Reading a nanobody interface on RuvC, one replacement at a time

The target is RuvC from Chloroflexota, an endonuclease that cuts Holliday junctions, and the binder is a nanobody. The site poses a mixed chemical problem. Helices offer a greasy patch of M125, V128 and I129, but acidic D124 sits beside it and acidic D113 lies in a nearby loop. At another edge, S24 and V25 form part of a strand, next to D23, while R156 brings a positive charge. A binder must cover the oily surface, answer the acids and fit against the strand, all at once.

Everything said here about structure and binding comes from a prediction model; none of it has been measured in a laboratory. Residues are numbered straight along each chain, not by an antibody scheme.

Target sequence: MRILGVDPGTINMGVGVIELIDDSVTHLYSTTLKSSQKYGLPKRLSLLLDELAIIVAKWKPDSIAIEHPFVGKNIKSALAIGQAQALAMIVAAKNDIELSMYSPSEVKKSVTDYGGSSKEQVRDMVNVILELNDEFMSTDSSDSLAVALCHYNAIRFTNITEVEFR

Starting nanobody sequence: QVQLVESGGGLVQAGGSLRLSCGASGTSSRVYIMGWYRQASGKQRELVASISILGYPYYADSVKGRFTISRDNAKNTVYLQMNSLKPEDTAVYYCKAMAVRRGVINEYWGQGTQVTVSS

Modelled complex:
Amino acid sequence: MRILGVDPGTINMGVGVIELIDDSVTHLYSTTLKSSQKYGLPKRLSLLLDELAIIVAKWKPDSIAIEHPFVGKNIKSALAIGQAQALAMIVAAKNDIELSMYSPSEVKKSVTDYGGSSKEQVRDMVNVILELNDEFMSTDSSDSLAVALCHYNAIRFTNITEVEFR
Amino acid sequence: QVQLVESGGGLVQAGGSLRLSCGASGTSSRVYIMGWYRQASGKQRELVASISILGYPYYADSVKGRFTISRDNAKNTVYLQMNSLKPEDTAVYYCKAMAVRRGVINEYWGQGTQVTVSS
């Protein structure tokens, strides 16, 4: 089973793919999708959509997990994150892939046992968990892998009743 | 499979100190986080302190400056030094470990040790 994790953003979007085989979880792919600020928002969204569609076609995830925005501090940032989330929703729908959402606190707690941990602490624990040893991995990439790991743990601790079927 | 054994609980007067320890045994998995939770009677279990294999500590606001967490990675043992104890620190204290093997995370819990702080 393959899980694509997404850390949404209109300038930097983290994507990470993990594979679950038997009692093993391995890193397959991670990157930060970047769009140039010289383009307007519609063009940036179009380019990110195309890039995300390529990744989904290549890795063929069985499910997509995204981090939902923390609403309350900056409306423009929350809106931009929501626009980036819509890209993942569109790609999931077009490929008949289940999509799940997790709060930032849920994601952090799943890998560090503390929902308020720093991005660097999350990156360090993702490196420990997946045996990557990449101190220079972008926090967008490590956050996306953390989202994928969070989803894997959620699947394990439920009686596998997928919310998206309802 | 990981087994956790706590020790060091007991009865102490307010303002006193206790040191809890918890050893993890029986594992080929890497114990990458160890910590302490507590549960007072009639309340939900809460995180008190945790520490990663890289030495990153976390403390709940209610214990900052009074409690110190440390670990010995070679022994897979975590310690909680509890100073300036208050009656509201009275609870059963549980050791927790997060272990990883081949990317799979598992949680393990100790049996708990009682800490009672008298007025």
């Amino acid at each position: 089973m393959r899980i694509l994790g997404v850390d949404p953003g209109t300038i930097n979007m983290g994507v990470g793919v993990i594979e679950l085989i038997d009692d093993s979880v391995t890193h397959l792919y991670s990157t930060t999708l970047k769009s140039s600020q010289k383009y307007g928002l519609p063009k940036r969204l179009s380019l990110l959509l195309d890039e995300l569609a390529i990744i989904v076609a290549k890795w063929k995830p069985d499910s997509i997990a995204i981090e939902h925005p923390f609403v309350g501090k900056n409306i423009k940032s929350a809106l931009a994150i929501g626009q980036a989330q819509a890209l993942a929703m569109i790609v999931a729908a077009k490929n008949d892939i289940e999509l799940s959402m997790y709060s930032p606190s849920e994601v952090k707690k799943s890998v560090t046992d503390y929902g308020g941990s720093s991005k660097e602490q999350v990156r360090d624990m993702v490196n420990v968990i997946l045996e990557l040893n990449d101190e220079f991995m972008s926090t967008d990439s490590s956050d996306s892998l953390a989202v994928a790991l969070c989803h894997y743990n959620a699947i394990r601790f439920t009686n596998i009743t997928e919310v998206e079927f309802r | 499979q990981v087994q956790l054994v706590e020790s060091g609980g007991g009865l102490v007067q307010a303002g006193g100190s206790l040191r809890l320890s918890c050893g993890a045994s029986g594992t080929s998995s890497r114990v990458y986080i160890m910590g302490w939770y507590r549960q007072a009677s009639g309340k939900q279990r809460e995180l008190v302190a945790s520490i990663s294999i890289l030495g990153y500590p976390y403390y709940a606001d209610s214990v900052k400056g009074r409690f110190t967490i440390s670990r010995d990675n070679a022994k897979n043992t975590v310690y909680l030094q509890m100073n300036s104890l208050k009656p509201e620190d009275t609870a059963v204290y549980y050791c927790k470990a997060m272990a990883v093997r081949r990317g799979v995370i598992n949680e393990y819990w100790g049996q708990g040790t009682q800490v009672t702080v008298s007025s």

The starting nanobody is the first baseline. A variant predicted to bind better becomes the new baseline; any other is set aside.

1. In the binder's CDR3, R102 packs on target S24, and its backbone hydrogen-bonds with the backbone of V25. Good or bad for binding: R102S? Bad, by a plain margin, in the model's prediction, so the baseline stands. S102 makes only marginal contact with S24 and E131, the backbone bond to V25 is gone, and binder Y56 no longer packs on D124. Serine is polar but short, so it probably cannot replace the reach of arginine.

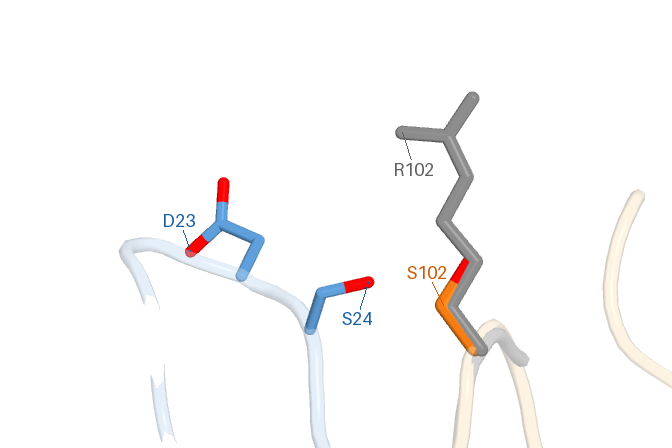
Close-up of R102S, with the old side chain in gray, the new one in orange and target residues D23 and S24 in blue. These views use one predicted model apiece and draw its polar contacts as dashes; some don't hold up in repeat predictions, and the text doesn't count them.

2. S52, in CDR2, packs on target M125. Does S52G undermine what the baseline already does well against the target? Yes, it is predicted to undermine it, plainly though not drastically, and the baseline is kept. G52 has no lasting contact with the target. Glycine has no side chain to offer M125, which is the likely reason.

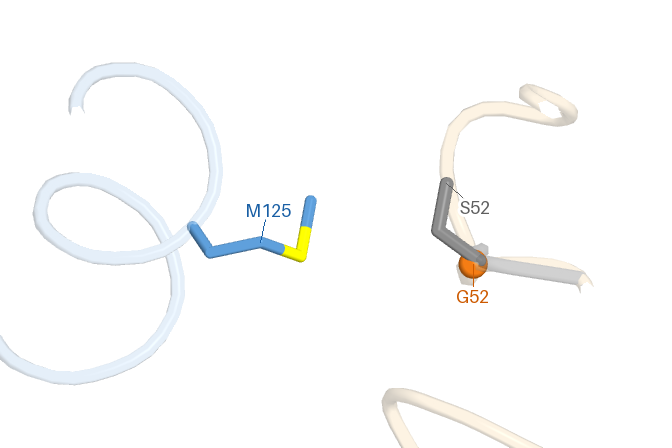
Close-up of S52G beside target residue M125.

3. V104, in CDR3, packs on target S24. Evaluate V104A: better binder, worse binder, or equivalent? A much worse binder, according to the prediction, and the baseline is unchanged. A104 packs on D23 instead, and I105 gains Y152, but Y56 loses its packing on D124 and R102 loses its packing on S24. Alanine is smaller than valine, so it probably fills this spot poorly.

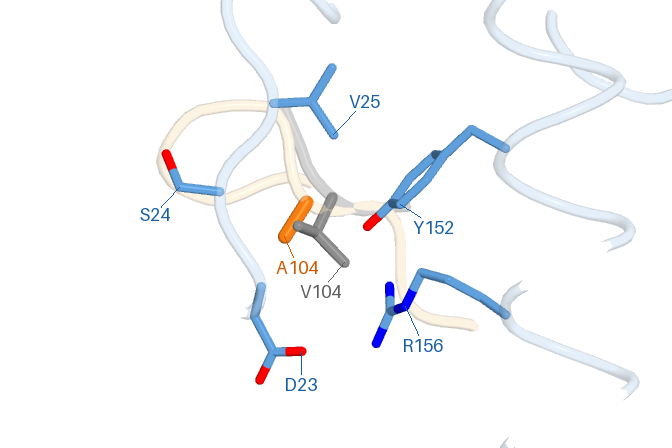
Close-up of V104A with target residues D23, S24, V25, Y152 and R156.

4. R102 returns, this time exchanged for a large, oily side chain. In the baseline it packs on S24 and shares a backbone hydrogen bond with V25. It would be good to learn whether the R102L variant is expected to keep, gain or lose binding to the target. It is likely to lose a great deal, the model predicts, so the baseline remains. L102's backbone now bonds to S24, and G103 picks up the backbone pairing with V25. L54 also reaches V128 and I105 reaches Y152. Against that, Y32 loses V128, M98 loses D113 and V100 loses I129. Leucine has bulk but no charge or polarity, which may suit this largely polar edge badly.

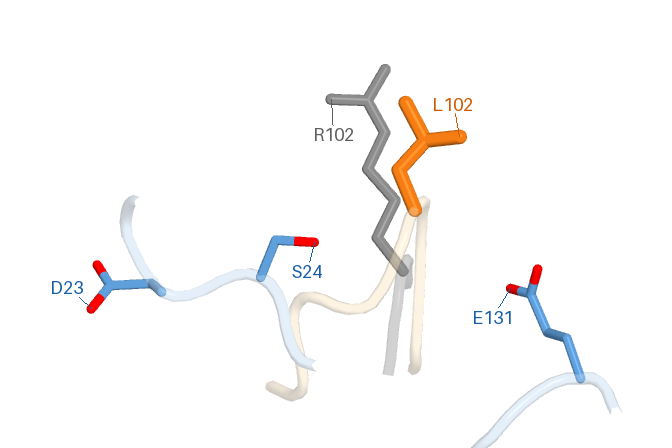
Close-up of R102L with target residues D23, S24 and E131.

5. Two replacements come together here: Y32R in CDR1 and L54F in CDR2. Y32 packs on the greasy trio M125, V128 and I129, while L54 packs on D124 and M125. Does Y32R + L54F give this binder better affinity for the target than the baseline has? No, a far poorer predicted affinity, and the baseline holds. The model finds no placement of this variant it can trust, so no new contacts can be read. A charged arginine in place of an aromatic ring on an oily patch is a plausible cause, but the pair alone cannot show which replacement does the harm.

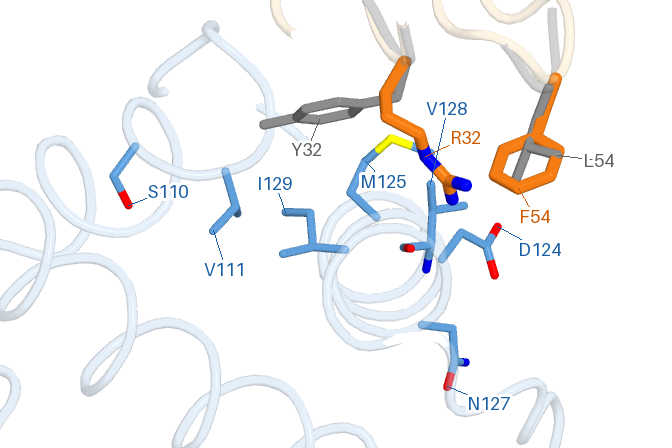
Close-up of Y32R + L54F, the variant laid onto the earlier design's pose, with target residues including D124, M125, V128 and I129.

6. I105, in CDR3, packs on target I129, and its backbone hydrogen-bonds to R156. Good or bad for binding: I105L? Bad, and by a large margin, in the prediction; the baseline is retained. The variant has no reliable predicted placement, so the contacts cannot explain the drop. Leucine is as oily as isoleucine and the same size, differing only in where it branches, so any preference here would be one of shape.

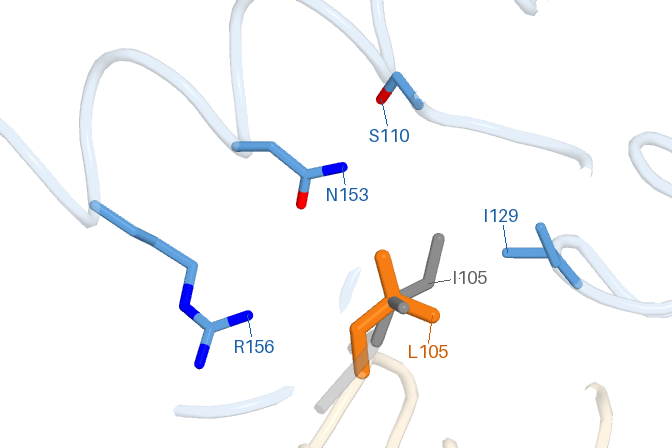
Close-up of I105L with target residues S110, I129, N153 and R156.

7. Consider K96N + V100I, both in CDR3. K96 packs on D113 and forms a salt bridge with it; V100 packs on I129. Does this pair undermine what the baseline already does well against the target? Yes, the model expects it to do so severely, and the baseline stays in place. Again the predicted placement is too uncertain to give contacts. Asparagine carries no charge to pair with D113, which probably matters, but the share due to V100I remains unknown.

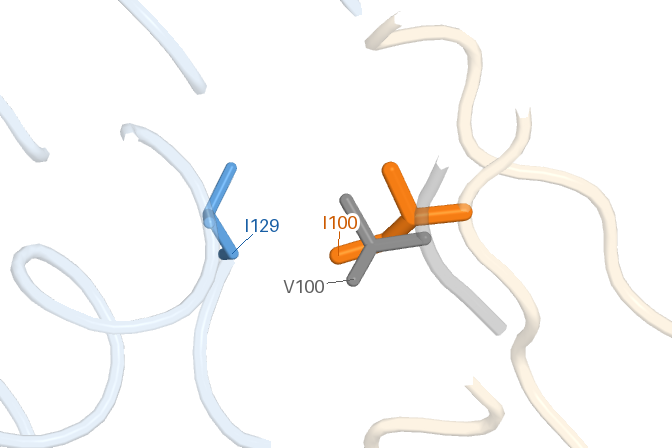
Close-up of V100I beside target residue I129.

8. Now Y32R stands alone, with L54 left as it was. The tyrosine it removes packs on M125, V128 and I129. Evaluate Y32R: better binder, worse binder, or equivalent? A far worse binder, as predicted, so the baseline carries on. No dependable placement emerges here either. This single replacement is enough for a large predicted loss, probably because arginine brings charge to an oily patch and lacks the aromatic ring. The effect of L54F in the earlier pair stays unresolved.

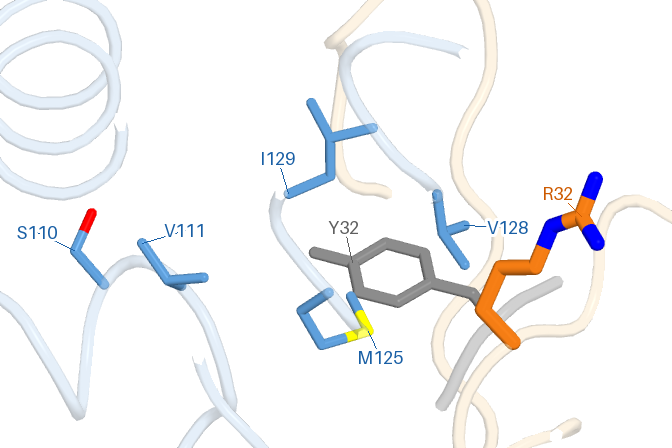
Close-up of Y32R with target residues S110, V111, M125, V128 and I129.

9. G103, in CDR3, comes only marginally close to V25, I129 and L149 on the target. Is the G103R variant expected to keep, gain or lose binding to the target? It is likely to lose binding, a plain predicted decline, and the baseline persists. Yet the new contacts look generous: R103 packs on S24 and pairs backbone to backbone with V25, R30 forms a salt bridge with E131, V104 packs on D23 and I105 packs on V25. The costs are Y32's packing on V128 and the packing of both K96 and M98 on D113. Putting a large side chain where there was none may disturb those neighbours.

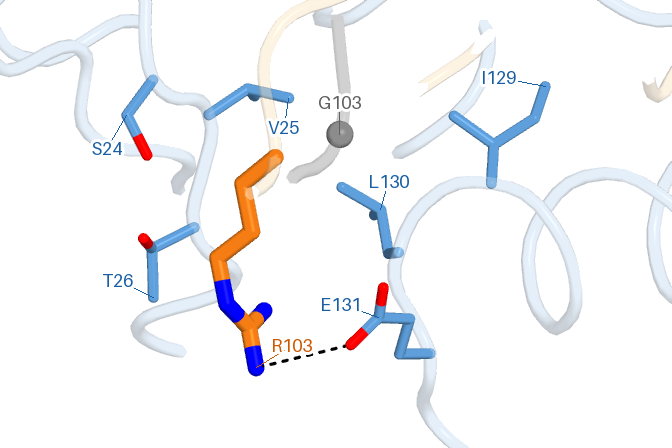
Close-up of G103R with target residues S24, V25, I129 and E131 among those drawn.

10. I33V in CDR1 is joined to R102F in CDR3. I33 packs on T112, D113 and M125; R102 packs on S24 and shares the backbone bond with V25. Does I33V + R102F give this binder better affinity for the target than the baseline has? No, a much poorer affinity is predicted, and the baseline does not change. V33 keeps T112 and D113 but loses M125, as expected of a slightly smaller side chain. F102 keeps only a bond from its backbone to S24. V104 gains D23 while Y32 loses V128. The two replacements cannot be told apart here.

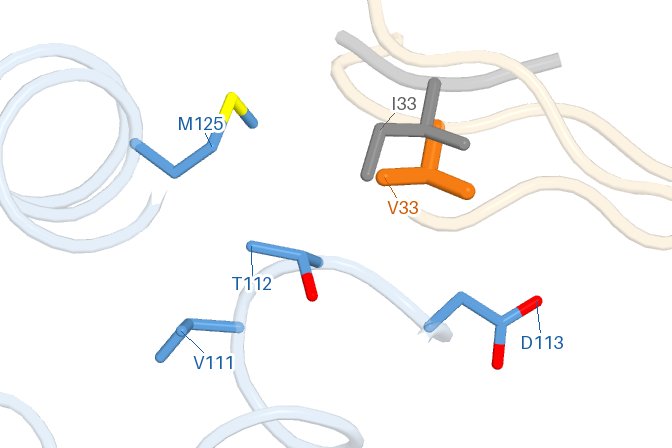
Close-up of I33V with target residues V111, T112, D113 and M125.

11. Y58, in CDR2, packs on target Y114. Good or bad for binding: Y58W? Neither good nor bad; the prediction puts it level, and the baseline is left alone. W58 still packs on Y114 and adds a hydrogen bond to it. Tryptophan keeps an aromatic face against the tyrosine, which probably preserves the fit, while the extra bond brings no visible gain.

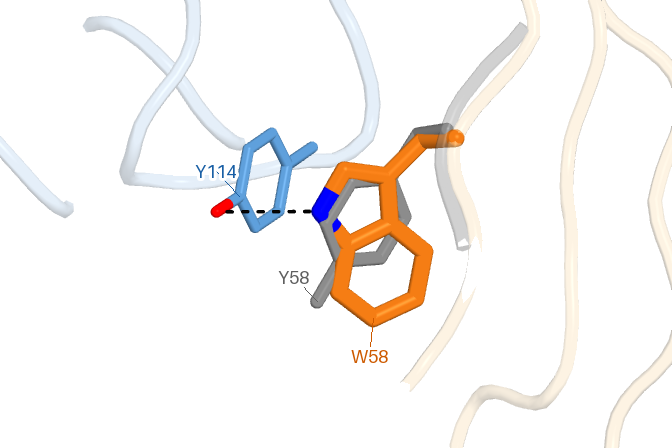
Close-up of Y58W beside target residue Y114.

12. The same position can lose its hydroxyl instead: Y58F, again starting from a tyrosine packed on Y114. Does this undermine what the baseline already does well against the target? No, it is predicted to keep pace, and the baseline is not replaced. F58 packs on Y114 just as before. The hydroxyl seems dispensable, and the aromatic ring looks like the useful part.

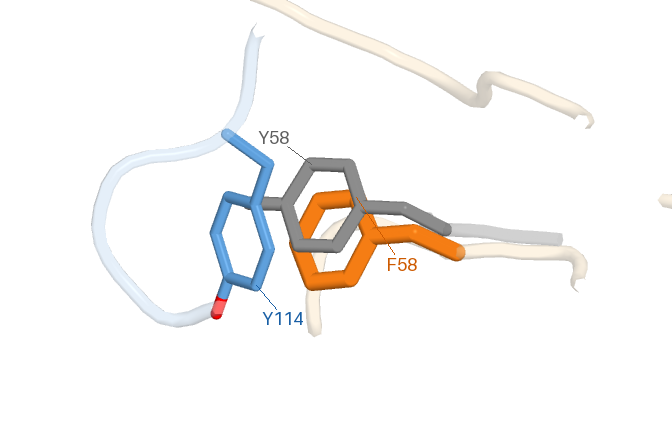
Close-up of Y58F beside target residue Y114.

13. P57T + V104I joins a CDR2 replacement to a CDR3 one. P57 has no lasting contact with the target; V104 packs on S24. Evaluate the pair: better binder, worse binder, or equivalent? A better binder, the model predicts, by a plain margin, and this variant becomes the new baseline. T57 still touches nothing steadily, I104 packs on D23, and L54 now also packs on V128. Isoleucine is larger than valine and may fill its spot more fully, but P57T was never tried alone, so the credit cannot be assigned.

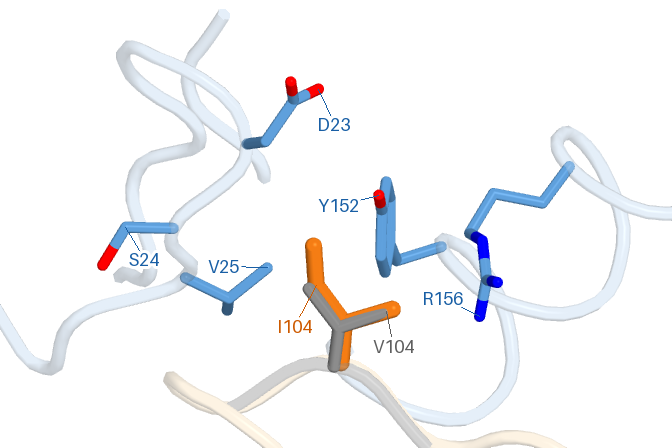
Close-up of V104I with target residues D23, S24, V25, Y152 and R156.

14. From the new baseline, take Y56L + Y58H, both in CDR2. Y56 packs on Q121 and D124 and hydrogen-bonds to D124; Y58 packs on Y114. Is this variant expected to keep, gain or lose binding to the target? It is likely to lose heavily, by prediction, so the baseline stays. L56 has only faint contact with Q121 and D124, H58 still packs on Y114, and I104 gains R156. Leucine cannot hydrogen-bond through its side chain, a likely part of the loss, though the pair does not isolate it.

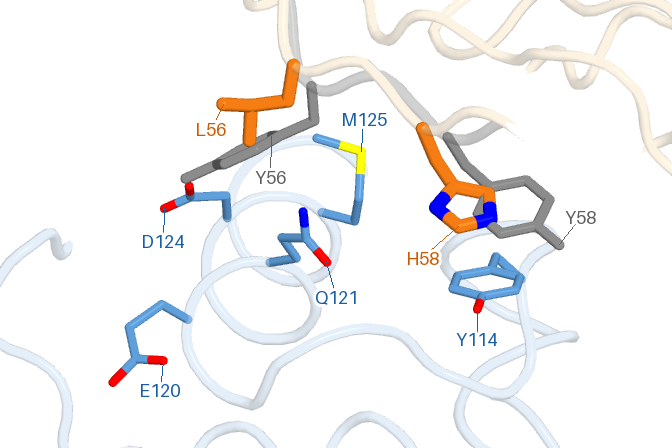
Close-up of Y56L + Y58H with target residues Y114, E120, Q121, D124 and M125.

15. R102L + I104T changes two CDR3 positions. R102 packs on S24 and pairs with V25 through its backbone; I104 packs on D23. Does the pair give this binder better affinity for the target than the baseline has? No, far poorer affinity, in the model's estimate, and the baseline survives. L102's backbone bonds to S24, and T104 only grazes D23, S24 and R156. G103 pairs with V25 and I105 gains Y152, but Y32 loses its side-chain bond to the backbone of V111, M98 loses D113 and V100 loses I129. Threonine is less oily than isoleucine, which may add to the harm, but its share is not separable.

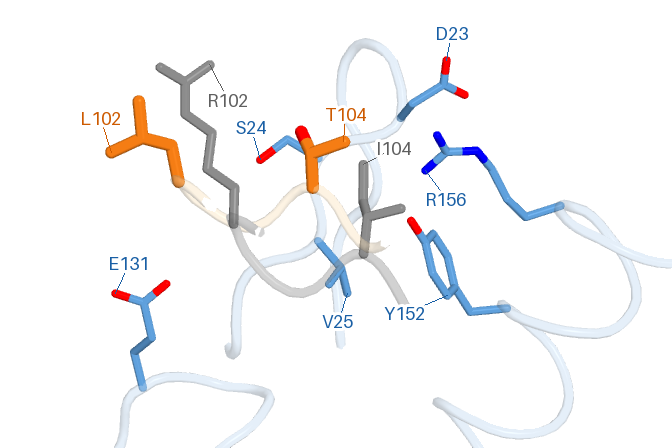
Close-up of R102L + I104T with target residues including D23, S24, V25 and R156.

16. L54Y in CDR2 is paired with K96N in CDR3. L54 now packs on D124, M125 and V128; K96 packs on D113 and holds a salt bridge with it. Good or bad for binding: L54Y + K96N? Bad, with a large predicted loss, and the baseline is untouched. No trustworthy placement is available, so the contacts are silent. Losing the lysine's charge opposite D113 is a reasonable suspect, with the effect of L54Y left open.

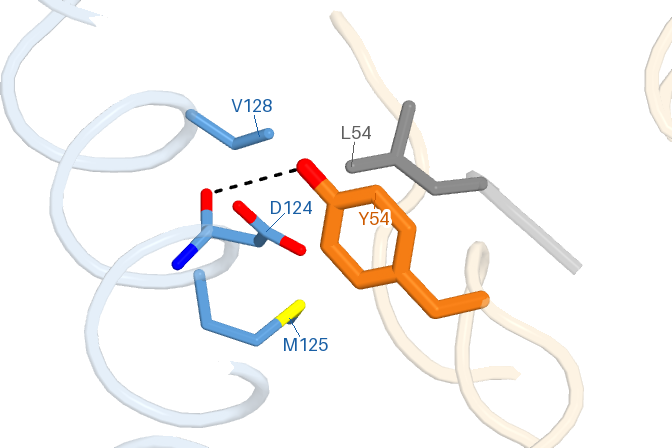
Close-up of L54Y with target residues D124, M125 and V128.

17. E107, in CDR3, places a negative charge close to the target's own negative D113. Does E107H undermine what the baseline already does well against the target? No, it is predicted to build on it, with a plain improvement, and the variant becomes the new baseline. H107 makes no steady contact with the target, and I33 even loses its packing on D113. The gain therefore probably comes from removing a repulsion between like charges, not from anything histidine touches.

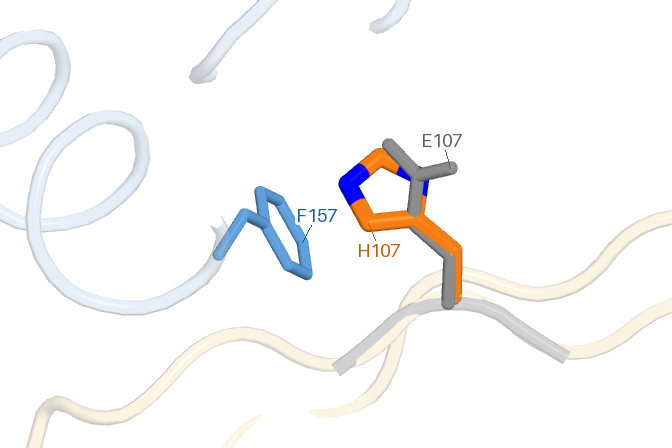
Close-up of E107H beside target residue F157.

18. K96N is now tried by itself, on a baseline where K96 packs on D113 and forms a salt bridge with it. Evaluate K96N: better binder, worse binder, or equivalent? A far worse binder, the model predicts, so the baseline is kept. N96 has only slight contact with D113. I33 regains D113 and I105 packs on N153, but I53 loses V128 and M98 loses D113. Asparagine is polar but uncharged, so the lost salt bridge is the likeliest reason.

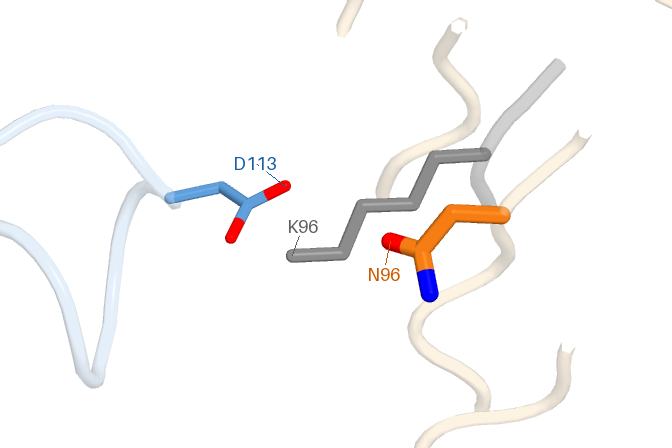
Close-up of K96N beside target residue D113.

The best design overall is thus the one reached with E107H, which carries P57T, V104I and E107H together. It is predicted to bind far better than the starting nanobody.

Final nanobody sequence: QVQLVESGGGLVQAGGSLRLSCGASGTSSRVYIMGWYRQASGKQRELVASISILGYTYYADSVKGRFTISRDNAKNTVYLQMNSLKPEDTAVYYCKAMAVRRGIINHYWGQGTQVTVSS

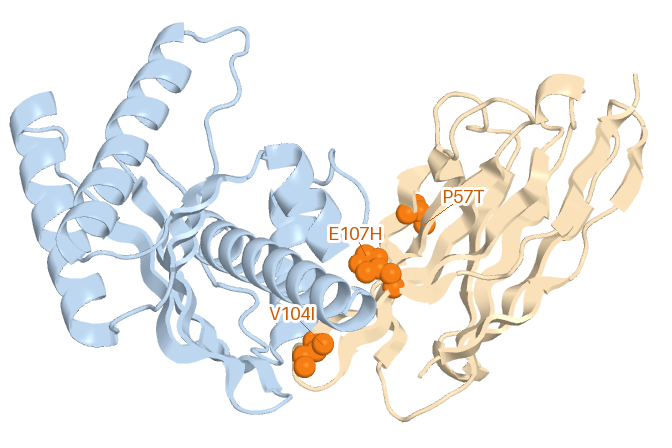
The whole final complex, with the target in pale blue, the binder in pale orange and the side chains that differ from the start as orange spheres.

What does this target want from a binder? The predictions favor a positive charge facing D113: K96 is the clearest case, since K96N alone is costly, and a negative charge at 107 is best avoided. They favor an aromatic residue at 32 over the oily patch of M125, V128 and I129, where arginine fails by itself. At 58, tyrosine, tryptophan and phenylalanine serve equally well against Y114, so a flat aromatic ring appears to be enough.

Near the strand, the predictions favor keeping R102, because serine and leucine each lose binding alone and phenylalanine does so in company. At 104 they lean toward a bulky aliphatic side chain: alanine is poor, while isoleucine arrives in an improved pair and threonine in a failed one. G103 is better left small, S52 better not reduced to glycine, and I105 better left as isoleucine, though the contacts do not say why.

Other lessons are softer. Y56, with its bond to D124, and I33, with its reach to M125, look worth keeping, but both were changed only alongside another residue. The same doubt covers L54 and V100. Y37, I53, M98 and N106 also touch the target in the final model, but no replacement tests them. Finally, a longer contact list is no guarantee: G103R gains several contacts and is still predicted to bind worse.